# Designing a minibinder against a Micromonosporaceae cupin

The starting design is an 82-residue minibinder that sits against a cupin type-1 domain-containing protein from Micromonosporaceae. All structures and outcomes here come from computation, with no laboratory measurement.

Target, possibly one domain of the protein: MQLRRLPVTSPPIPQGGGRVRSAAGELAKIVDGGSYRYLAYLEFLPEAGRPRGNHYHAARTETLYVISGRLRGVFLDLDSGERVEALLEAGDLVTLAPRCAHVFQALERAQAVELADRPYDPADTFPCAVSDAAS

Starting binder: GTRERVVGVEESGTVRVEIRVIQSDEPAIPGRPEARRITVFVGDRVERATLTPRGFARFLPILRQLARDIAIEQAAAAAAAQ

Structure prediction before any mutation:
């Protein structure tokens, strides 16, 4: 997995992405180029919400961009056994390779978008608990 | 025991973001005796990882870039508040 904070810049936003803030609000260039076959909006609720994920994909690469709020993400590389637990906040971007098991849990109400290189395929989605058992 | 160390500092304007790590002494992945449990502080953010030395070496540049981006963002917010 890769973790990045999308930088706040002056216009124009660099090819690698960034965020510009003005009186009109914020524009975030999350991706510019590449091939994406999936885009979804997600809302996460802490009080009544379940964690999202506890699975991995065999072929799909995913990117999550956090618009607002705070999430705890847990990521397990199934080939190495390496594990990362990270706080995700507004402007954070995480990319999940195939066979990276993951879960997201809201610490407060959060909004995110999810991008992927492949359409959603339930045959490419494998249950794998990576939640609080490690902490 | 655990051993704390500062592994990086990023600055922008008056904002300073330290990267600090605490590493366990005991192996943390079956079959990988070099893997350790690591607690990472990027300023006030706390992250946890279980990594081999090679995995940590790959993770550290990510943490340094995150610290720099946070420092730039916080410095910009502080300037706008004045």
């Amino acid at each position: 997995m890769q973790l990045r904070r999308l930088p706040v810049t002056s216009p124009p936003i660099p090819q690698g992405g960034g965020r510009v803030r003005s009186a009109a609000g914020e524009l975030a260039k999350i991706v510019d180029g590449g091939s994406y076959r999936y885009l979804a909006y997600l809302e996460f609720l802490p009080e009544a919400g379940r964690p999202r994920g506890n699975h991995y994909h065999a072929a799909r690469t995913e990117t999550l961009y956090v618009i607002s709020g705070r999430l705890r993400g847990v990521f397990l590389d199934l080939d190495s056994g390496e594990r990362v637990e990270a706080l995700l906040e507004a402007g954070d971007l995480v990319t999940l390779a195939p066979r990276c098991a993951h879960v997201f849990q809201a610490l407060e109400r959060a909004q995110a978008v999810e991008l992927a290189d492949r359409p959603y395929d339930p045959a490419d989605t494998f249950p794998c608990a990576v939640s609080d058992a490690a902490s | 025991g655990t051993r704390e160390r500062v592994v990086g500092v990023e600055e922008s304007g008056t904002v300073r973001v330290e990267i600090r790590v605490i590493q366990s002494d005991e192996p943390a992945i079956p079959g990988r005796p070099e893997a350790r449990r690591i607690t990472v502080f990027v300023g006030d953010r706390v992250e946890r990882a279980t990594l081999t030395p090679r995995g940590f070496a790959r993770f550290l540049p990510i943490l340094r870039q995150l610290a720099r981006d946070i420092a730039i963002e916080q410095a910009a917010a502080a300037a706008a508040a004045q």

The binder's fourth strand pairs with a target strand, making backbone hydrogen bonds from R48 to target E85 and from T50 to target R83. Its helix lies along the target's N-terminal segment, where binder E73 forms salt bridges with target R5, R19 and R21. A binder loop carrying I29 and R32 meets target S80, G81 and E82.

Each round alters the running best, initially this design, and is judged against it. Residues belong to the binder unless marked as the target's.

## Round 1

Problem: What does D69→Y do in the helix?

Solution: The design is predicted to bind worse. Tyrosine rests against target R5 and P7, as aspartate does, so its bulk brings no new partner. Losing a negative charge beside an arginine may explain the cost.

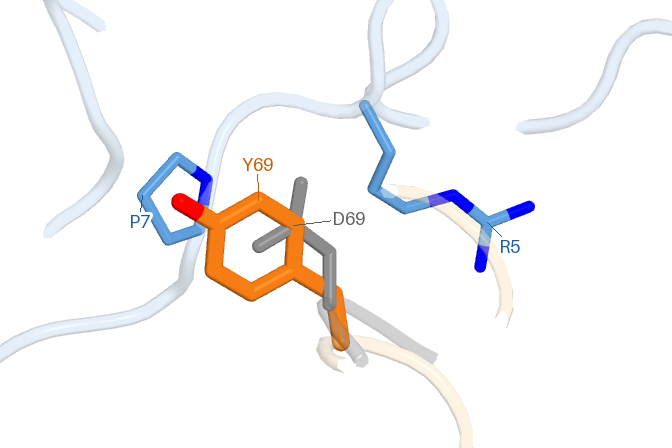
D69→Y beside target R5 and P7, with the old side chain gray, the new one orange and target residues blue. Only one of the repeated predictions is pictured each time, with dashes for its possible hydrogen bonds; the discussion ignores those that don't recur across predictions.

## Round 2

Problem: How does E47→P fare in the fourth strand?

Solution: It is predicted to be severely damaging. Glutamate lies against target A86, whereas the proline variant cannot be placed reliably on the target. Proline lacks an amide hydrogen and restricts the backbone, which probably disrupts strand pairing.

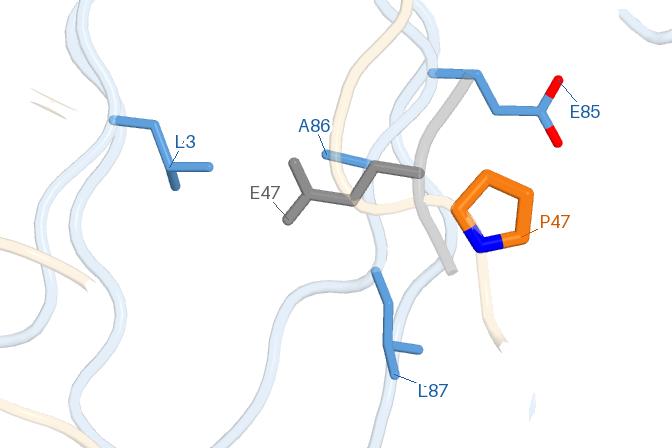
E47→P, overlaid on the earlier design's pose, with target L3, E85, A86 and L87.

## Round 3

Problem: What follows from A78→D, near the helix's end?

Solution: The modelled interface improves, and this becomes the running best. Neither residue touches the target consistently. Elsewhere, target E82 gains a hydrogen bond from the G55 backbone and a salt bridge with R58. The contacts do not reveal how such a distant change brings this about.

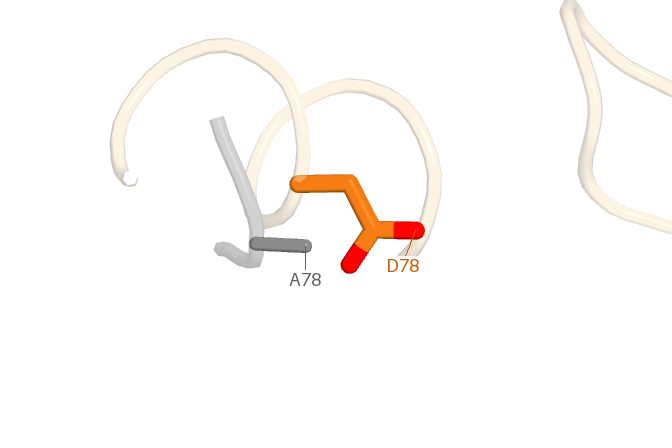
A78→D, with no target residue near enough to draw.

## Round 4

Problem: What is the effect of R48→G in the fourth strand?

Solution: Predicted binding is much worse. Glycine keeps the backbone pairing with target E85 and removes a positive charge near target R72, which now forms a salt bridge with E47. However, R45 loses its hydrogen bond to the target L87 backbone and its salt bridge with target D92. Glycine's flexibility may loosen the strand.

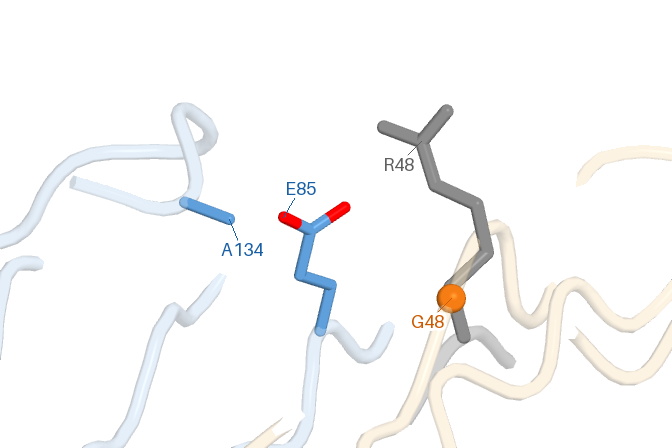
R48→G with target E85 and A134.

## Round 5

Problem: How does I29→P/R48→Y, spanning loop and strand, compare?

Solution: The pair is predicted to be tolerated, with no clear gain, so the running best stands. Proline gives up isoleucine's contacts with target G81 and E82, while tyrosine keeps the backbone pairing with target E85 and also leans on it. The helix gains contacts with target R4, but salt bridges to target E89 and R21 disappear. Gains and losses may cancel, and neither change can be judged alone.

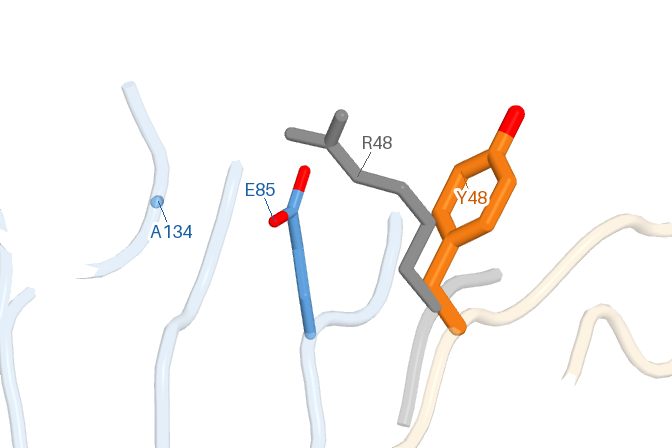
R48→Y with target E85 and A134.

## Round 6

Problem: What happens with R32→H in the loop?

Solution: The modelled interface deteriorates sharply. Arginine hydrogen-bonds to the backbone of target S80; with histidine, no dependable binding arrangement emerges. The shorter, mostly neutral side chain probably cannot replace arginine's reach.

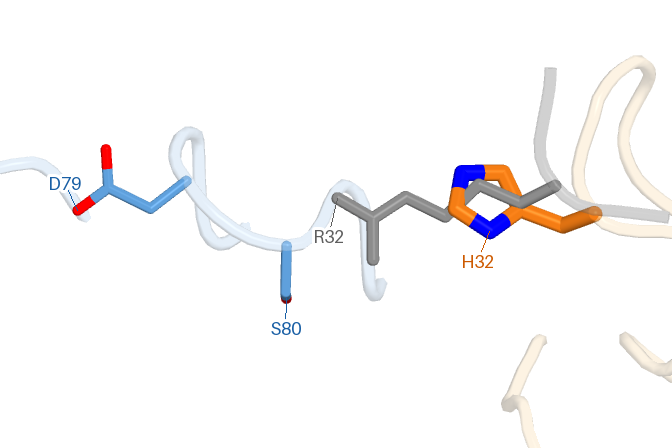
R32→H with target D79 and S80.

## Round 7

Problem: Where does D69→N leave the design?

Solution: It is predicted to bind far worse. Aspartate lies against target R5, while asparagine hydrogen-bonds to that residue's backbone and touches target P7. Meanwhile, L66 loses contact with target R5, and E73 loses its salt bridge with target R21. Both tyrosine and asparagine remove the charge, suggesting that this arginine-rich surface favors an acid here.

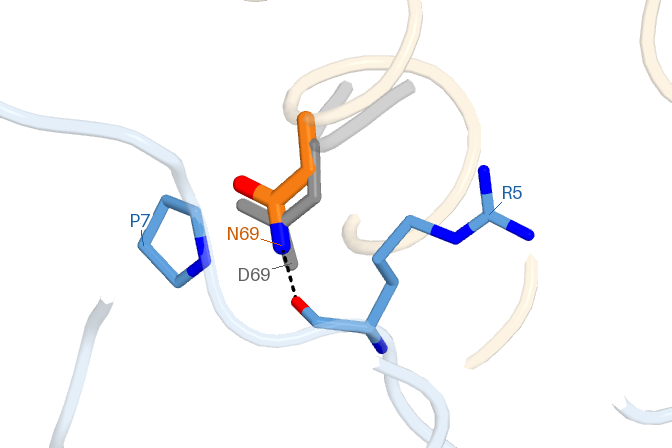
D69→N with target R5 and P7.

## Round 8

Problem: What does T50→Y do to the paired strand?

Solution: The change is predicted to be highly damaging. Tyrosine preserves the backbone pairing with target R83 and adds packing against it, but E47 loses a hydrogen bond to the target L87 backbone. The ring may shift the strand enough to outweigh its added contact.

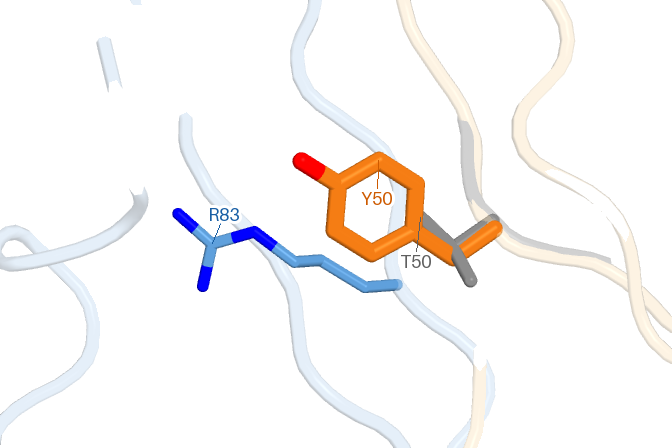
T50→Y with target R83.

## Round 9

Problem: How does the strand respond to R48→T?

Solution: The modelled interface deteriorates. Pairing with target E85 survives and the like charge near target R72 goes, yet G55 loses its hydrogen bond to target E82, and E73 leaves target V8. Since threonine generally suits strands, flexibility alone cannot explain this position. A large side chain may matter, which also fits the tolerated pair containing tyrosine.

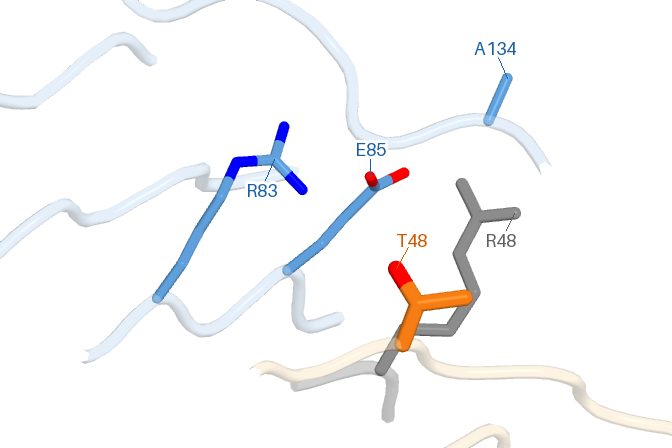
R48→T with target R83, E85 and A134.

## Round 10

Problem: What comes of L51→D in the fourth strand?

Solution: Predicted binding worsens greatly. Leucine sits against target E82, whereas the aspartate variant has no convincing placement. Replacing a hydrophobic side chain with an acid beside another acid probably costs packing and adds repulsion.

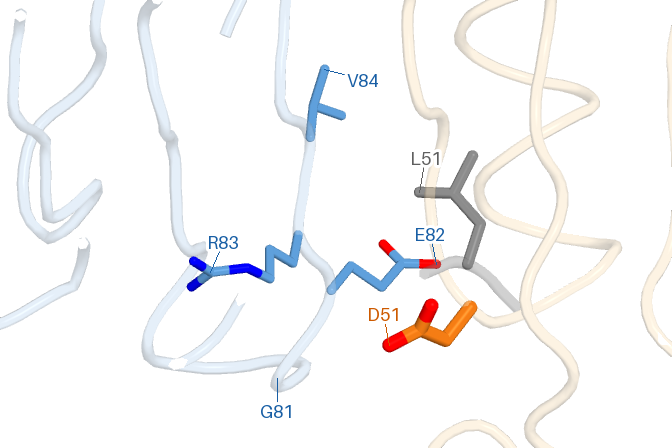
L51→D, overlaid on the earlier design's pose, with target G81, E82, R83 and V84.

## Round 11

Problem: How does T50→S/F59→L, in strand and helix, fare?

Solution: This variant is predicted to bind worse. Serine retains threonine's backbone pairing with target R83, but leucine does not maintain phenylalanine's contact with target V84. Lost hydrophobic packing is a plausible cause, as is serine's weaker preference for strands; the round cannot separate them.

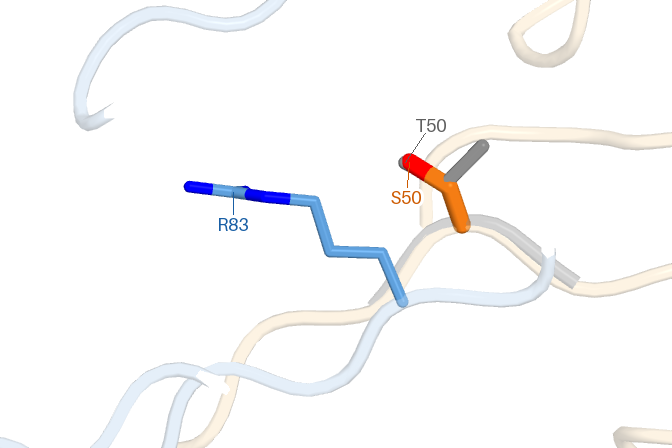
T50→S with target R83.

## Round 12

Problem: What is the effect of G55→F, early in the helix?

Solution: The predicted damage is large. Glycine's backbone hydrogen-bonds to target E82, while with phenylalanine the binder's position becomes uncertain. That close approach probably leaves no room for a ring.

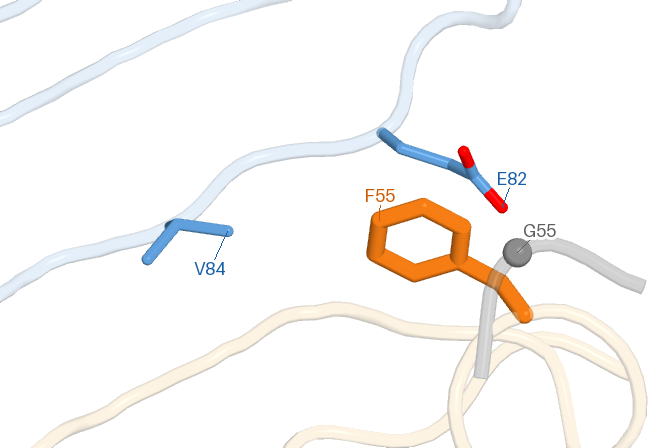
G55→F with target E82 and V84.

## Round 13

Problem: Does E47→D make a difference in the strand?

Solution: It is predicted to be tolerated, leaving the running best in place. Like glutamate, aspartate touches target A86 and hydrogen-bonds to the target L87 backbone. The extra length of glutamate appears to add little.

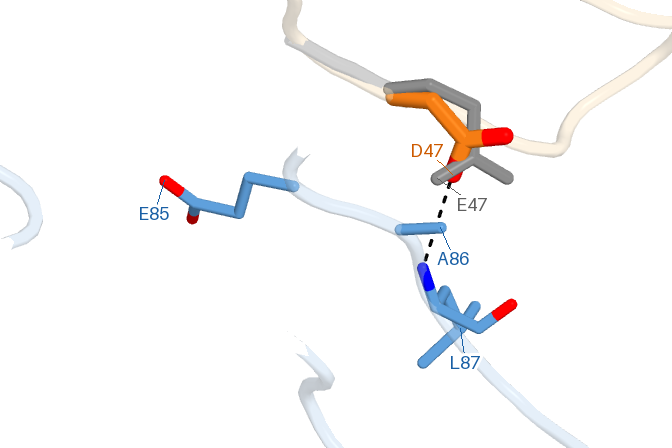
E47→D with target E85, A86 and L87.

## Round 14

Problem: What follows from A49→G in the fourth strand?

Solution: The modelled interface gets worse. Alanine nestles against target V84, while glycine only grazes target R83 and V84. Removing the methyl group probably leaves a small gap and makes the strand more flexible.

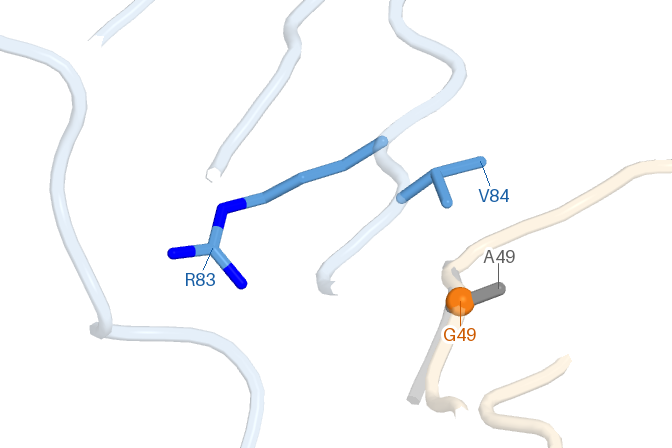
A49→G with target R83 and V84.

## Round 15

Problem: How does E47→L compare in the strand?

Solution: It is predicted to be advantageous and joins A78→D in the running best. Leucine keeps the contact with target A86, though the hydrogen bond to target L87 goes. In the helix, I62 gains target Q2, and Q65 and D69 gain target R4, while I29 parts from target G81 and E82, and R45 stops packing against target L87. A nonpolar side chain probably suits target A86 better than either acid, provided it leaves the backbone free to pair, as proline would not.

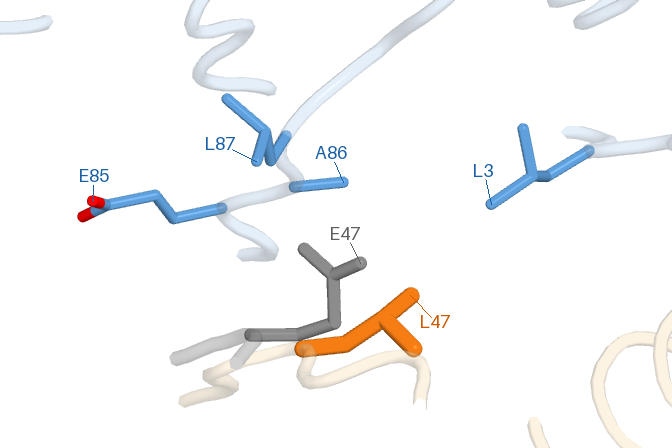
E47→L with target L3, E85, A86 and L87.

## Round 16

Problem: What does G55→E do in the helix?

Solution: The design is predicted to bind much worse. Contact between glutamate and target E82 replaces glycine's backbone hydrogen bond, although R32 gains a hydrogen bond and packing with target G81. Crowding would explain both this result and phenylalanine's, with like charges perhaps adding to the cost here.

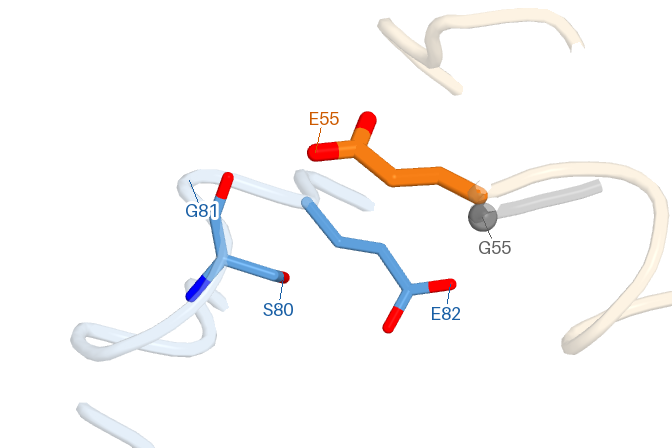
G55→E with target S80, G81 and E82.

## Round 17

Problem: What happens with A49→Q in the strand?

Solution: The modelled interface deteriorates greatly. Glutamine still touches target V84, and F59 gains target M1, so the contacts alone do not explain the drop. Taken with glycine's result, it suggests a snug nonpolar space that suits a methyl group.

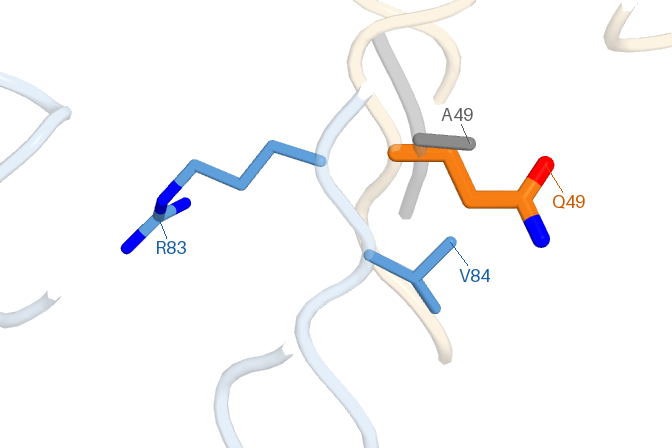
A49→Q with target R83 and V84.

## Round 18

Problem: How does E11→Y/I38→Y, in the first and third strands, fare?

Solution: The pair is predicted to bind better, and both changes enter the running best. Neither position has a lasting target contact before or after. Elsewhere, I29 and T52 gain packing with target E82, and R32 with target S80, while A49 loses target V84. The tyrosines may adjust the binder's own fold, but neither can be credited individually.

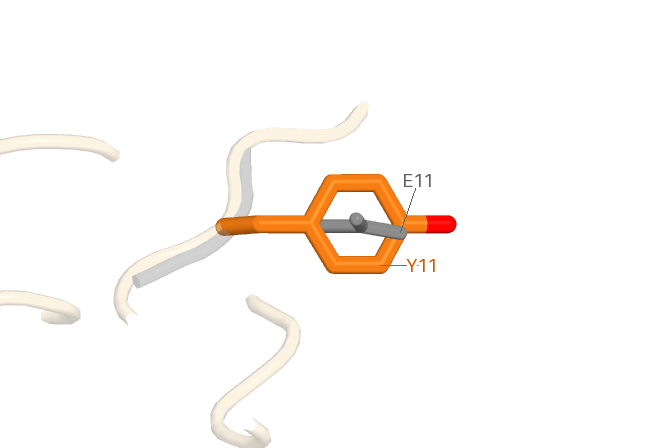
E11→Y, with no target residue near enough to draw.

## Round 19

Problem: What is the effect of L51→M in the strand?

Solution: Predicted binding stays about the same, and the running best is kept. Methionine takes over leucine's contact with target E82. I29 and the T52 backbone lose their contacts with that residue, and R32 stops packing against target S80, at no evident cost. Compared with aspartate, this suggests that hydrophobic character matters more than exact shape.

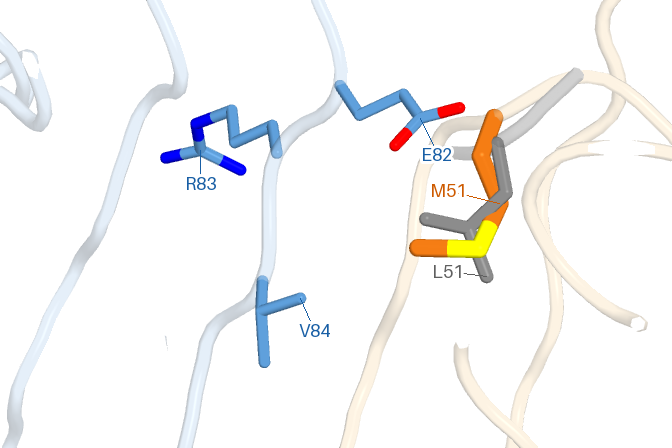
L51→M with target E82, R83 and V84.

## The best design

The best design carries E11→Y/I38→Y/E47→L/A78→D. It is predicted to bind far better than the start, and its interface is modelled with confidence.

Final binder: GTRERVVGVEYSGTVRVEIRVIQSDEPAIPGRPEARRYTVFVGDRVLRATLTPRGFARFLPILRQLARDIAIEQAAADAAAQ

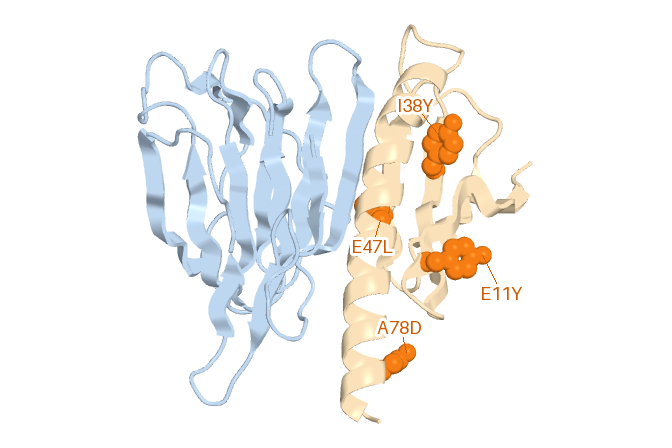
The final complex, with the target pale blue, the binder pale orange and side chains that differ from the start as orange spheres.

## What this target wants

The predictions favor a binder strand paired with target R83 and E85 through the backbones of T50 and R48. Along it, they favor leucine at 47 against target A86, a large side chain at 48, alanine at 49, threonine at 50, and leucine or methionine at 51. Proline at 47, glycine or threonine at 48, glycine or glutamine at 49, tyrosine at 50 and aspartate at 51 are all disfavored.

Target E82 is a hub, met by I29, L51, T52, G55 and R58. Here the predictions favor glycine at 55, probably because it allows a close backbone approach, and disfavor added acids at 51 or 55. Nearby, arginine is preferred to histidine at 32, where it reaches the backbone of target D79 and S80.

Along the helix, the favored design offers hydrophobic packing from F59 to target V84, I62 to target L3, and L66 to target R5, together with acids facing the target's arginines. D69 forms a salt bridge with target R4, and E73 with target R5 and R19. Of these positions, only 69 is tested alone, and both neutral replacements are predicted to be damaging.

Away from the interface, the predictions favor D78 and the Y11/Y38 pair, whose benefits appear to be indirect.